Reshaping an antibody interface against a DUF1905 protein

A tyrosine stands out at this site on the DUF1905 domain-containing protein from an Acidimicrobiia bacterium. It is the site's only aromatic residue, and it lies on a strand near aliphatic side chains and an acidic helix. The binder is an antibody Fv with a heavy chain (HC) and a light chain (LC), numbered sequentially along each chain. Every structure and effect here is computed, so each outcome is a prediction and none comes from an assay.

Target sequence: MTDRDGGAGYSFSGRLFQTETEAAWVFVGLPAEAADEIAEATTPGRGFGSIRVTARIGSTEWQTSLFPSREFGTYLLPIKRAVRERERIDTGESADVWICLIEQ

Starting design: VH: QVQLQQPGAELVRPGASVKLSCKASGYTSTIKNINWFKQRPDQGLEWIGRILRAFRYGHYNQKFKDKAILTVDRSSSTAYMQLSSLTSEDSAVYYCTRHPVDRKTGHYIEYWGQGTSVTVSS VL: DVVMTQTPLSLPVSLGDQASISCRSSQTLTGSNGNDYLHWYLQKPGQSPKLLIYKASNRASGVPDRFSGSGSGTDFTLKISRVEAEDLGVYFCSQTLEFPFTFGGGTKLEIK

In silico complex, binder last:
Amino acid sequence: MTDRDGGAGYSFSGRLFQTETEAAWVFVGLPAEAADEIAEATTPGRGFGSIRVTARIGSTEWQTSLFPSREFGTYLLPIKRAVRERERIDTGESADVWICLIEQ
Amino acid sequence: QVQLQQPGAELVRPGASVKLSCKASGYTSTIKNINWFKQRPDQGLEWIGRILRAFRYGHYNQKFKDKAILTVDRSSSTAYMQLSSLTSEDSAVYYCTRHPVDRKTGHYIEYWGQGTSVTVSS
Amino acid sequence: DVVMTQTPLSLPVSLGDQASISCRSSQTLTGSNGNDYLHWYLQKPGQSPKLLIYKASNRASGVPDRFSGSGSGTDFTLKISRVEAEDLGVYFCSQTLEFPFTFGGGTKLEIK
């Protein structure tokens, strides 16, 4: 919500974590405000729609999808191992994340 | 009670641009996902697109992708639609709306602005 | 784009009559959750559209029970059991299952 956010996309800070069932995957959860907007905006009825995004941490951009999670009550953003290695971040740490919805 | 405030009319010249506003009433209401519609008497209602406030993401009907730009001012609870390169085909009433869905009850609550009548005339 | 076809285009009635309006879609409007994403609106002259029925059969808040919606998949019907003067205007169906959202061409309910 700062001058660096003057354009498209959404910035937030989130803690990196793993789930018990997806030990190879590291995630960050969207804040409730953003998750509610995504849920409201998702086209209902075509199955579970993936929400495609461009994500950025530090200088690294990649494309991925947001996944709904009943367990965590939000959407989860997977953080690829390559991104974590390049940006020198890991589980338990917080990262400043930018996401931008890709045309669906 | 939430209301979406739109100016009543805009008179513009061909080739110009116009920026239409849609403001949530009371300043205590947060603008969120706002949809925009065009209505001409001979063509009914057409969905132009929507703007997601948090993401500043415009999601457009392909037909309007080169005509309309949707934006939001986070500080003033106002959404905007800019229409460019105006022609007589752009003369219409333009509505902003909000379509929240209550996931638990399945109830829809819809808020419609009163519409802005855009007249493109030389 | 999903094409929405309304019939009739004009429906002249006397007050107290039953009215029935049809909407057909070019593809199913049934979502994976079983809901039909078909909605009905009434627009009076000089006013914005007002939601009457959402998801095929659910009346919006404040809508009298003389309005009912039915149908599924590609075929939907709006019925008004006893037409009153306040019901006159143009009725639209719309779909929100697929982008872009699309509307039927309208049915004008008017006095004979």

At the start, CDR-H2 sits against target Y10, the strand residues I99 and L101, and the helix spanning E33 to A41. CDR-H1 and CDR-H3 also reach that helix, while the LC meets the target loop around P44 and R46. Each step mutates the running best, initially this design.

The first step is HC R56N + HC Y57N + HC R103Y. HC R56 hydrogen bonds to the backbone of target D5, HC Y57 rests on target L101 and I102 and bonds to the I102 backbone, and HC R103 touches target A39. As a result of these mutations, much predicted affinity is lost. No reliable pose emerges. Asparagine may be too small and polar to cover target L101, though any of the mutations could be responsible.

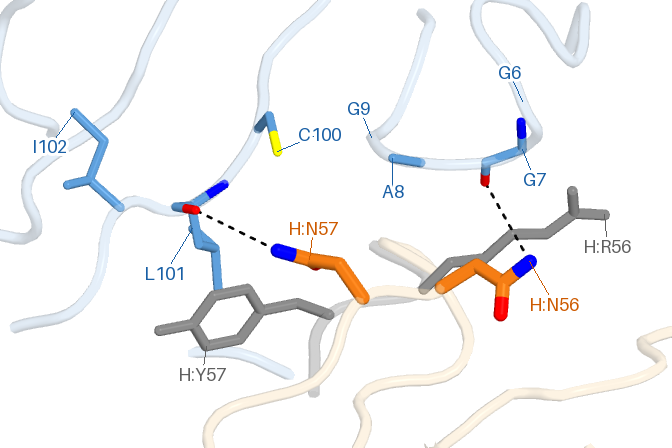
HC Y57N and HC R56N near target G7, L101 and I102, with old side chains gray, new ones orange and target residues blue. Each close-up shows one of several predicted models, with close polar atoms joined by dashes; only those that persist from model to model count as bonds in the text.

Next comes HC F55R + LC E98P. HC F55, in CDR-H2, nestles among target Y10, A34, I38, I99 and L101, and LC E98, in CDR-L3, forms a salt bridge with target R46. With this pair, the modelled association seems to deteriorate sharply. The complex has no dependable pose. Arginine would bring a charge into a hydrophobic pocket, and proline cannot keep the salt bridge.

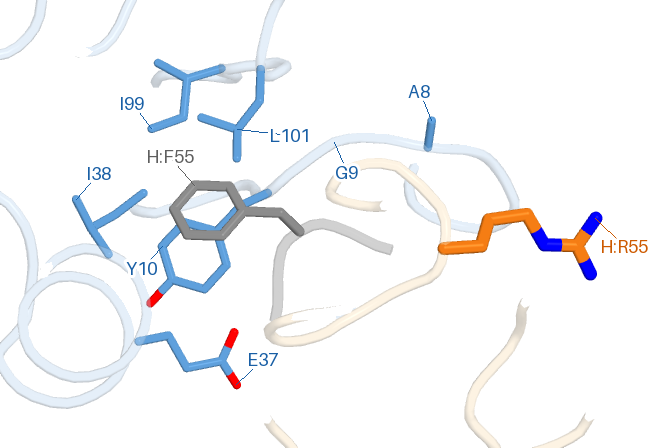
HC F55R laid onto the earlier design's pose, near target Y10, I38 and L101.

HC A54T + HC Y57L alters CDR-H2 on both sides of that phenylalanine. HC A54 touches target Y10 and bonds through its backbone to target E37, while HC Y57 covers target L101 and I102. Predicted binding after these mutations is tentatively unchanged, so neither is kept. The pose shifts, threonine adds a hydrogen bond to target E37, and leucine holds target L101 but releases I102. Gains and losses may cancel.

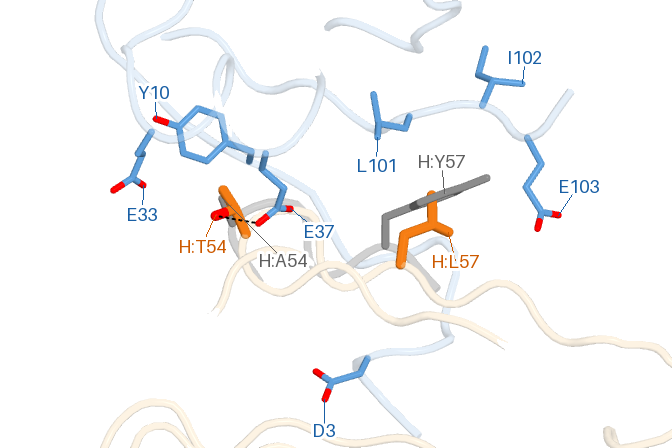
HC A54T and HC Y57L near target Y10, E37, L101 and I102.

The following step is HC L52R + HC R53W + LC Y37W. HC L52 lies against target A41, HC R53 pairs with target E33, and LC Y37, in CDR-L1, leans on target P44. With these in place, predicted binding is far weaker than for the running best. No convincing pose is found. Larger side chains may crowd the interface, and tryptophan gives up a charge suited to the acidic helix.

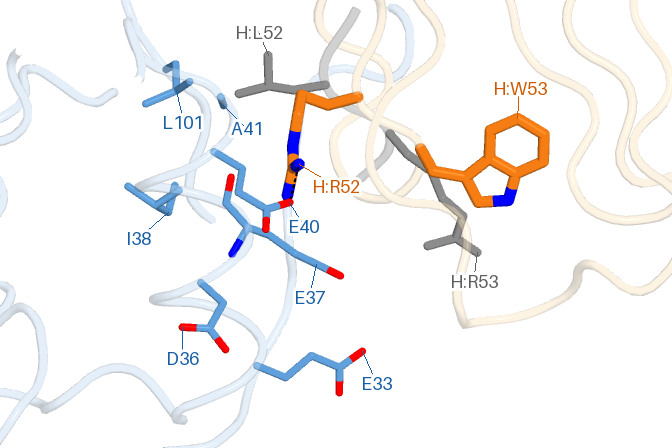
HC L52R and HC R53W near target E33, E37 and A41.

In HC R56Y + LC G31I, the arginine that bonds to the target D5 backbone is replaced, along with a CDR-L1 glycine that grazes target G45. As a result, predicted affinity is lost. Tyrosine lies on target G6 and G7, isoleucine reaches target P44, and HC R50 moves from target A41 to E40. The added packing apparently fails to repay the lost backbone hydrogen bonds.

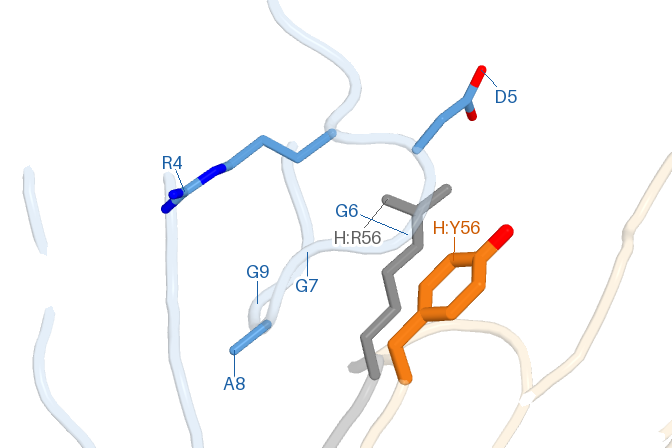
HC R56Y near target D5, G6 and G7.

HC A54Y + LC F99S changes the alanine beside target Y10 and a CDR-L3 phenylalanine resting on target T43. With this pair, the computed association seems to hold, and the running best stays. Tyrosine spreads over target Y10, E33 and E37 and hydrogen bonds to E33, while serine makes no lasting contact. Position 54 appears to have room for bulk, although the serine may offset any benefit.

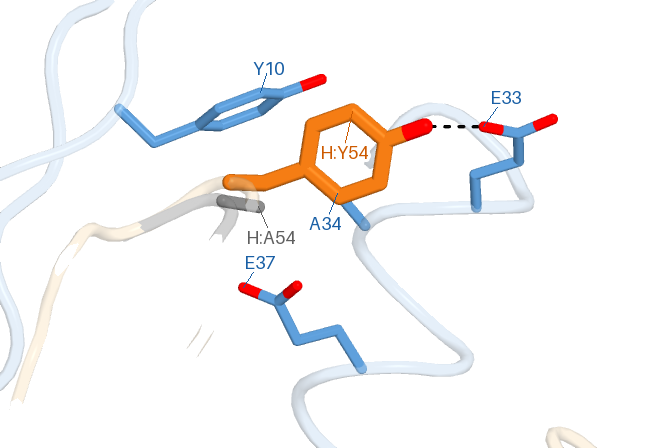
HC A54Y near target Y10, E33, A34 and E37.

HC N33Y + LC S32F places an aromatic ring in each chain's first CDR. HC N33 bonds to the target E37 backbone and touches E40, while LC S32 bonds to the backbone of target G45 and G47. Predicted binding after the change is greatly reduced. The pose is uncertain, but both original residues are small and close to target backbone, where a ring may not fit.

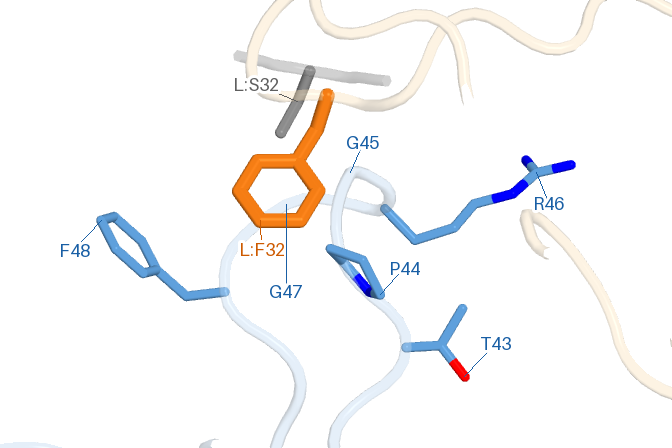
LC S32F laid onto the earlier design's pose, near target G45, R46 and G47.

Next is HC Y57R + HC H99R + LC E98Y. HC Y57 covers target L101 and I102, HC H99 in CDR-H3 brushes target E40, and LC E98 pairs with target R46. With these in place, modelled binding is much weaker than for the running best. No trustworthy pose results. As in the second step, a charge replaces an aromatic ring and the salt bridge to target R46 is removed; either could be costly.

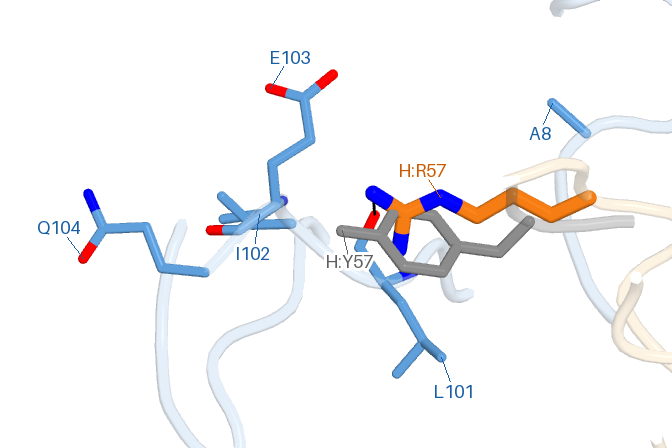
HC Y57R near target L101, I102 and E103.

HC F55N + HC R56F + HC Y57P rewrites the CDR-H2 stretch that fills the pocket, bonds to target D5 and covers target L101. As a result, predicted affinity falls steeply. The model settles on no clear pose. Asparagine probably leaves the pocket underfilled, and proline may distort the loop.

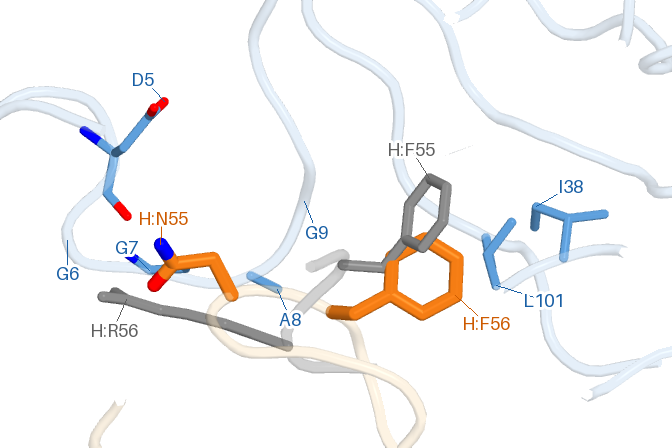
HC F55N and HC R56F laid onto the earlier design's pose, near target G7, I38 and L101.

HC A54L + HC R103K revisits the alanine beside target Y10 and the CDR-H3 arginine touching target A39. With this pair, the predicted association seems to improve, and the variant becomes the running best. Leucine packs against target Y10, E33, A34 and E37, and lysine forms a salt bridge with target D36. Both are plausible contributors. Tyrosine also broadened the contact at position 54 without a net gain, so leucine's own share is unclear.

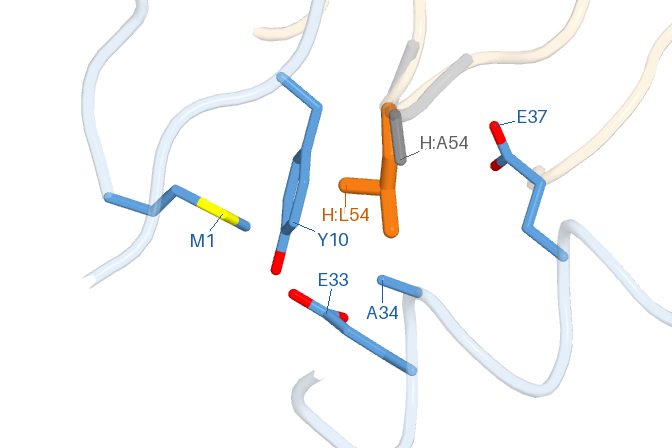
HC A54L near target Y10, E33, A34 and E37.

On that design comes HC K32Y + HC P100R + LC F99L. HC K32, in CDR-H1, skims target E37; HC P100, in CDR-H3, has no regular partner; and LC F99 now touches target T43 and R46. Predicted binding after these mutations is tentatively improved, and all are carried forward. Tyrosine settles on target E33, arginine only grazes target E40, and leucine loses the loop. These contacts explain little, though the new packing may help.

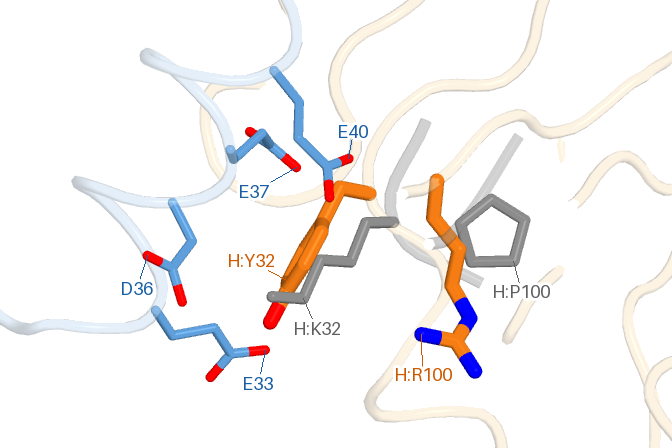
HC K32Y and HC P100R near target E33, E37 and E40.

HC Y32H + HC N33V changes that tyrosine on target E33 and its neighbor, now only in light contact with target E37, E40 and A41. With these in place, predicted binding is stronger than for the running best, which this variant replaces. Histidine lies along target E33, D36, E37 and E40 and hydrogen bonds to E37, while valine packs on E40. A compact polar ring beside a small side chain seems to suit this acidic face.

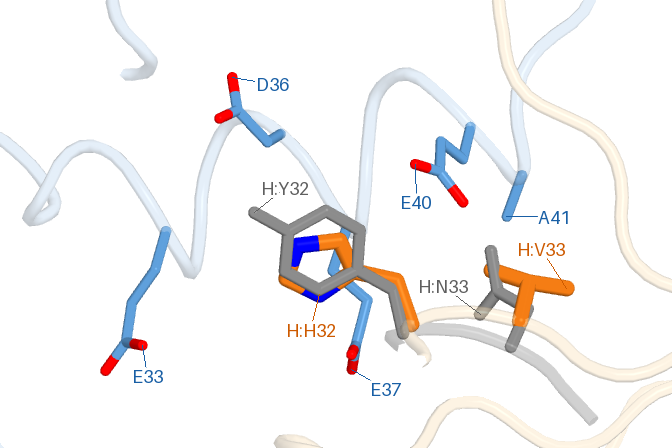
HC Y32H and HC N33V near target E33, D36, E37 and E40.

HC F55Y + LC N33R adds a hydroxyl to the pocket phenylalanine and replaces a CDR-L1 asparagine that bonds to the target P44 backbone and touches G45. As a result, a great deal of predicted affinity is lost. Tyrosine keeps the packing and bonds to the target A34 backbone, but arginine finds no steady partner, and HC H32 loses its bond to target E37. The cost may lie in burying a hydroxyl, releasing the target loop, or both.

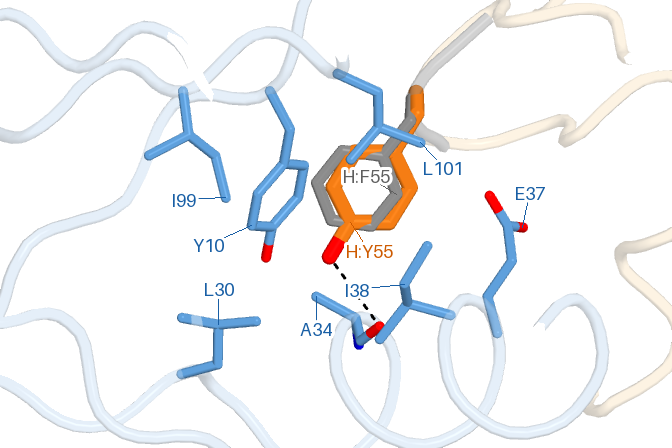
HC F55Y among target Y10, A34, I38, I99 and L101.

In HC L52I + HC Y57W, the leucine starts against target E37 and A41, and the tyrosine covers target L101 and I102 and bonds to the I102 and E103 backbone. With this pair, the computed association seems to deteriorate severely. Isoleucine keeps the same partners, while tryptophan touches target L101 and E103 without those bonds. HC H32 and HC R56 also lose hydrogen bonds, suggesting that the altered shapes unsettle the surrounding fit.

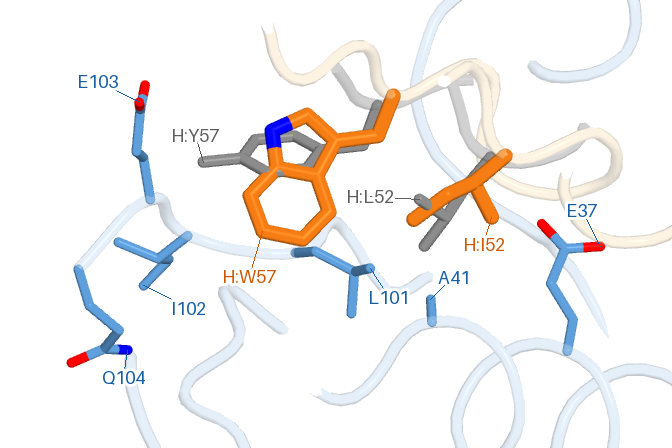
HC Y57W and HC L52I near target A41, L101, I102 and E103.

HC F55Q + LC S32L replaces the pocket phenylalanine and the serine bonded to target G45. Predicted binding after this pair is heavily reduced. Glutamine bonds to the target L101 backbone but abandons Y10, A34, I38 and I99. Leucine touches target R46 and keeps only the backbone-to-backbone bond with G45. New polar contacts seem a poor substitute for a filled pocket.

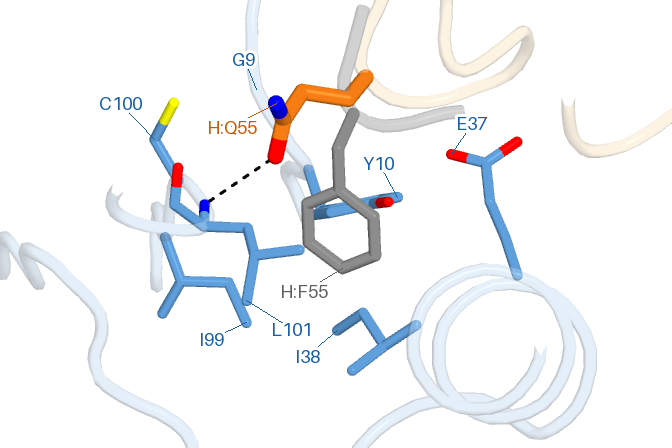
HC F55Q near target G9, Y10, I38 and L101.

HC F55L + HC R56G shrinks both the pocket residue and the arginine now bonded to the target G7 backbone. With these in place, modelled binding is weaker than for the running best. Leucine retains most of the pocket but misses target A34, and glycine makes no stable contact. The decline is milder than in the other steps mutating HC F55, perhaps because leucine is purely hydrophobic.

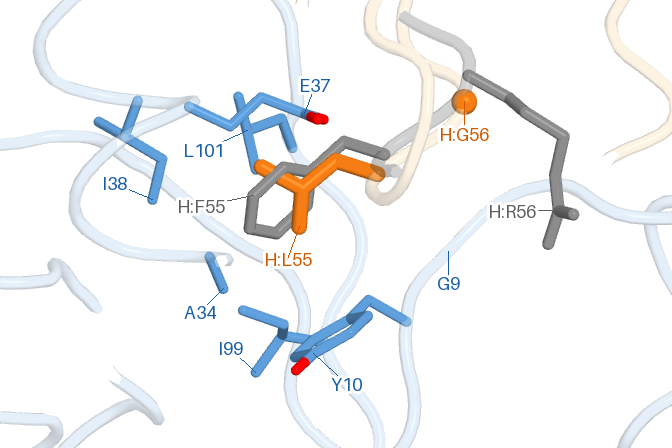
HC F55L and HC R56G near target G9, Y10, A34 and I38.

HC L52I + HC R56M + LC T96A changes the leucine on target E37 and A41, the arginine on target G7, and a CDR-L3 threonine whose backbone bonds to target T43. As a result, predicted affinity drops markedly. Isoleucine again keeps its partners, methionine touches target A8 without a hydrogen bond, and alanine loses target T43. Lost polar contacts may explain this, but isoleucine's branching, present in two large declines, is also suspect.

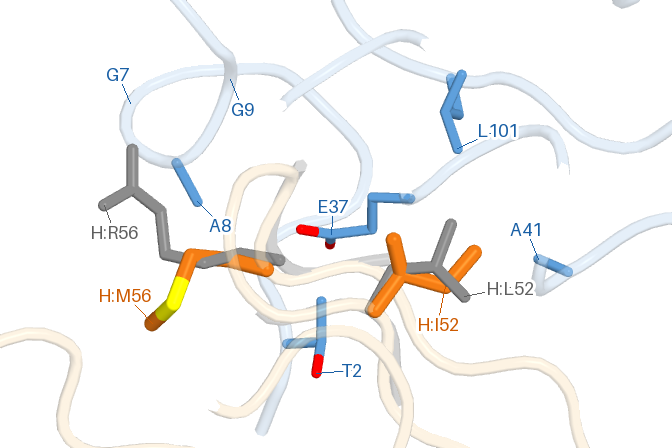
HC R56M and HC L52I near target G7, A8, E37 and A41.

The overall best comes from the twelfth step and carries HC K32H + HC N33V + HC A54L + HC P100R + HC R103K + LC F99L. Its interface is confidently modelled, and its predicted binding is far better than that of the starting design.

Final design: VH: QVQLQQPGAELVRPGASVKLSCKASGYTSTIHVINWFKQRPDQGLEWIGRILRLFRYGHYNQKFKDKAILTVDRSSSTAYMQLSSLTSEDSAVYYCTRHRVDKKTGHYIEYWGQGTSVTVSS VL: DVVMTQTPLSLPVSLGDQASISCRSSQTLTGSNGNDYLHWYLQKPGQSPKLLIYKASNRASGVPDRFSGSGSGTDFTLKISRVEAEDLGVYFCSQTLELPFTFGGGTKLEIK

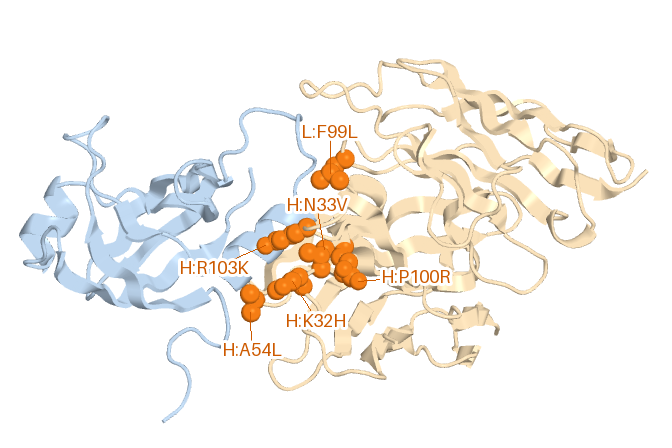
The whole final complex, with the target pale blue, the binder pale orange and side chains that differ from the start as orange spheres.

Since mutations always come in groups, individual preferences remain inferences. The predictions favor a hydrophobic core, with phenylalanine at HC 55 among target Y10, I38, I99 and L101, flanked by leucines at HC 52 and 54. Tyrosine at HC 57 combines packing with backbone hydrogen bonds, although leucine is tolerated there alongside HC A54T. Along the acidic helix, they favor histidine at HC 32, compact valine at HC 33, and positive charges at HC 98 and 103 facing target E40 and D36. At the target loops, they favor arginine at HC 56 and small polar residues at LC 32 and 33 to bond with exposed backbone, plus glutamate at LC 98 opposite target R46. They disfavor polar or charged groups in the pocket, bulky replacements at HC 33 or LC 32, and trading away backbone hydrogen bonds at the loops for extra packing.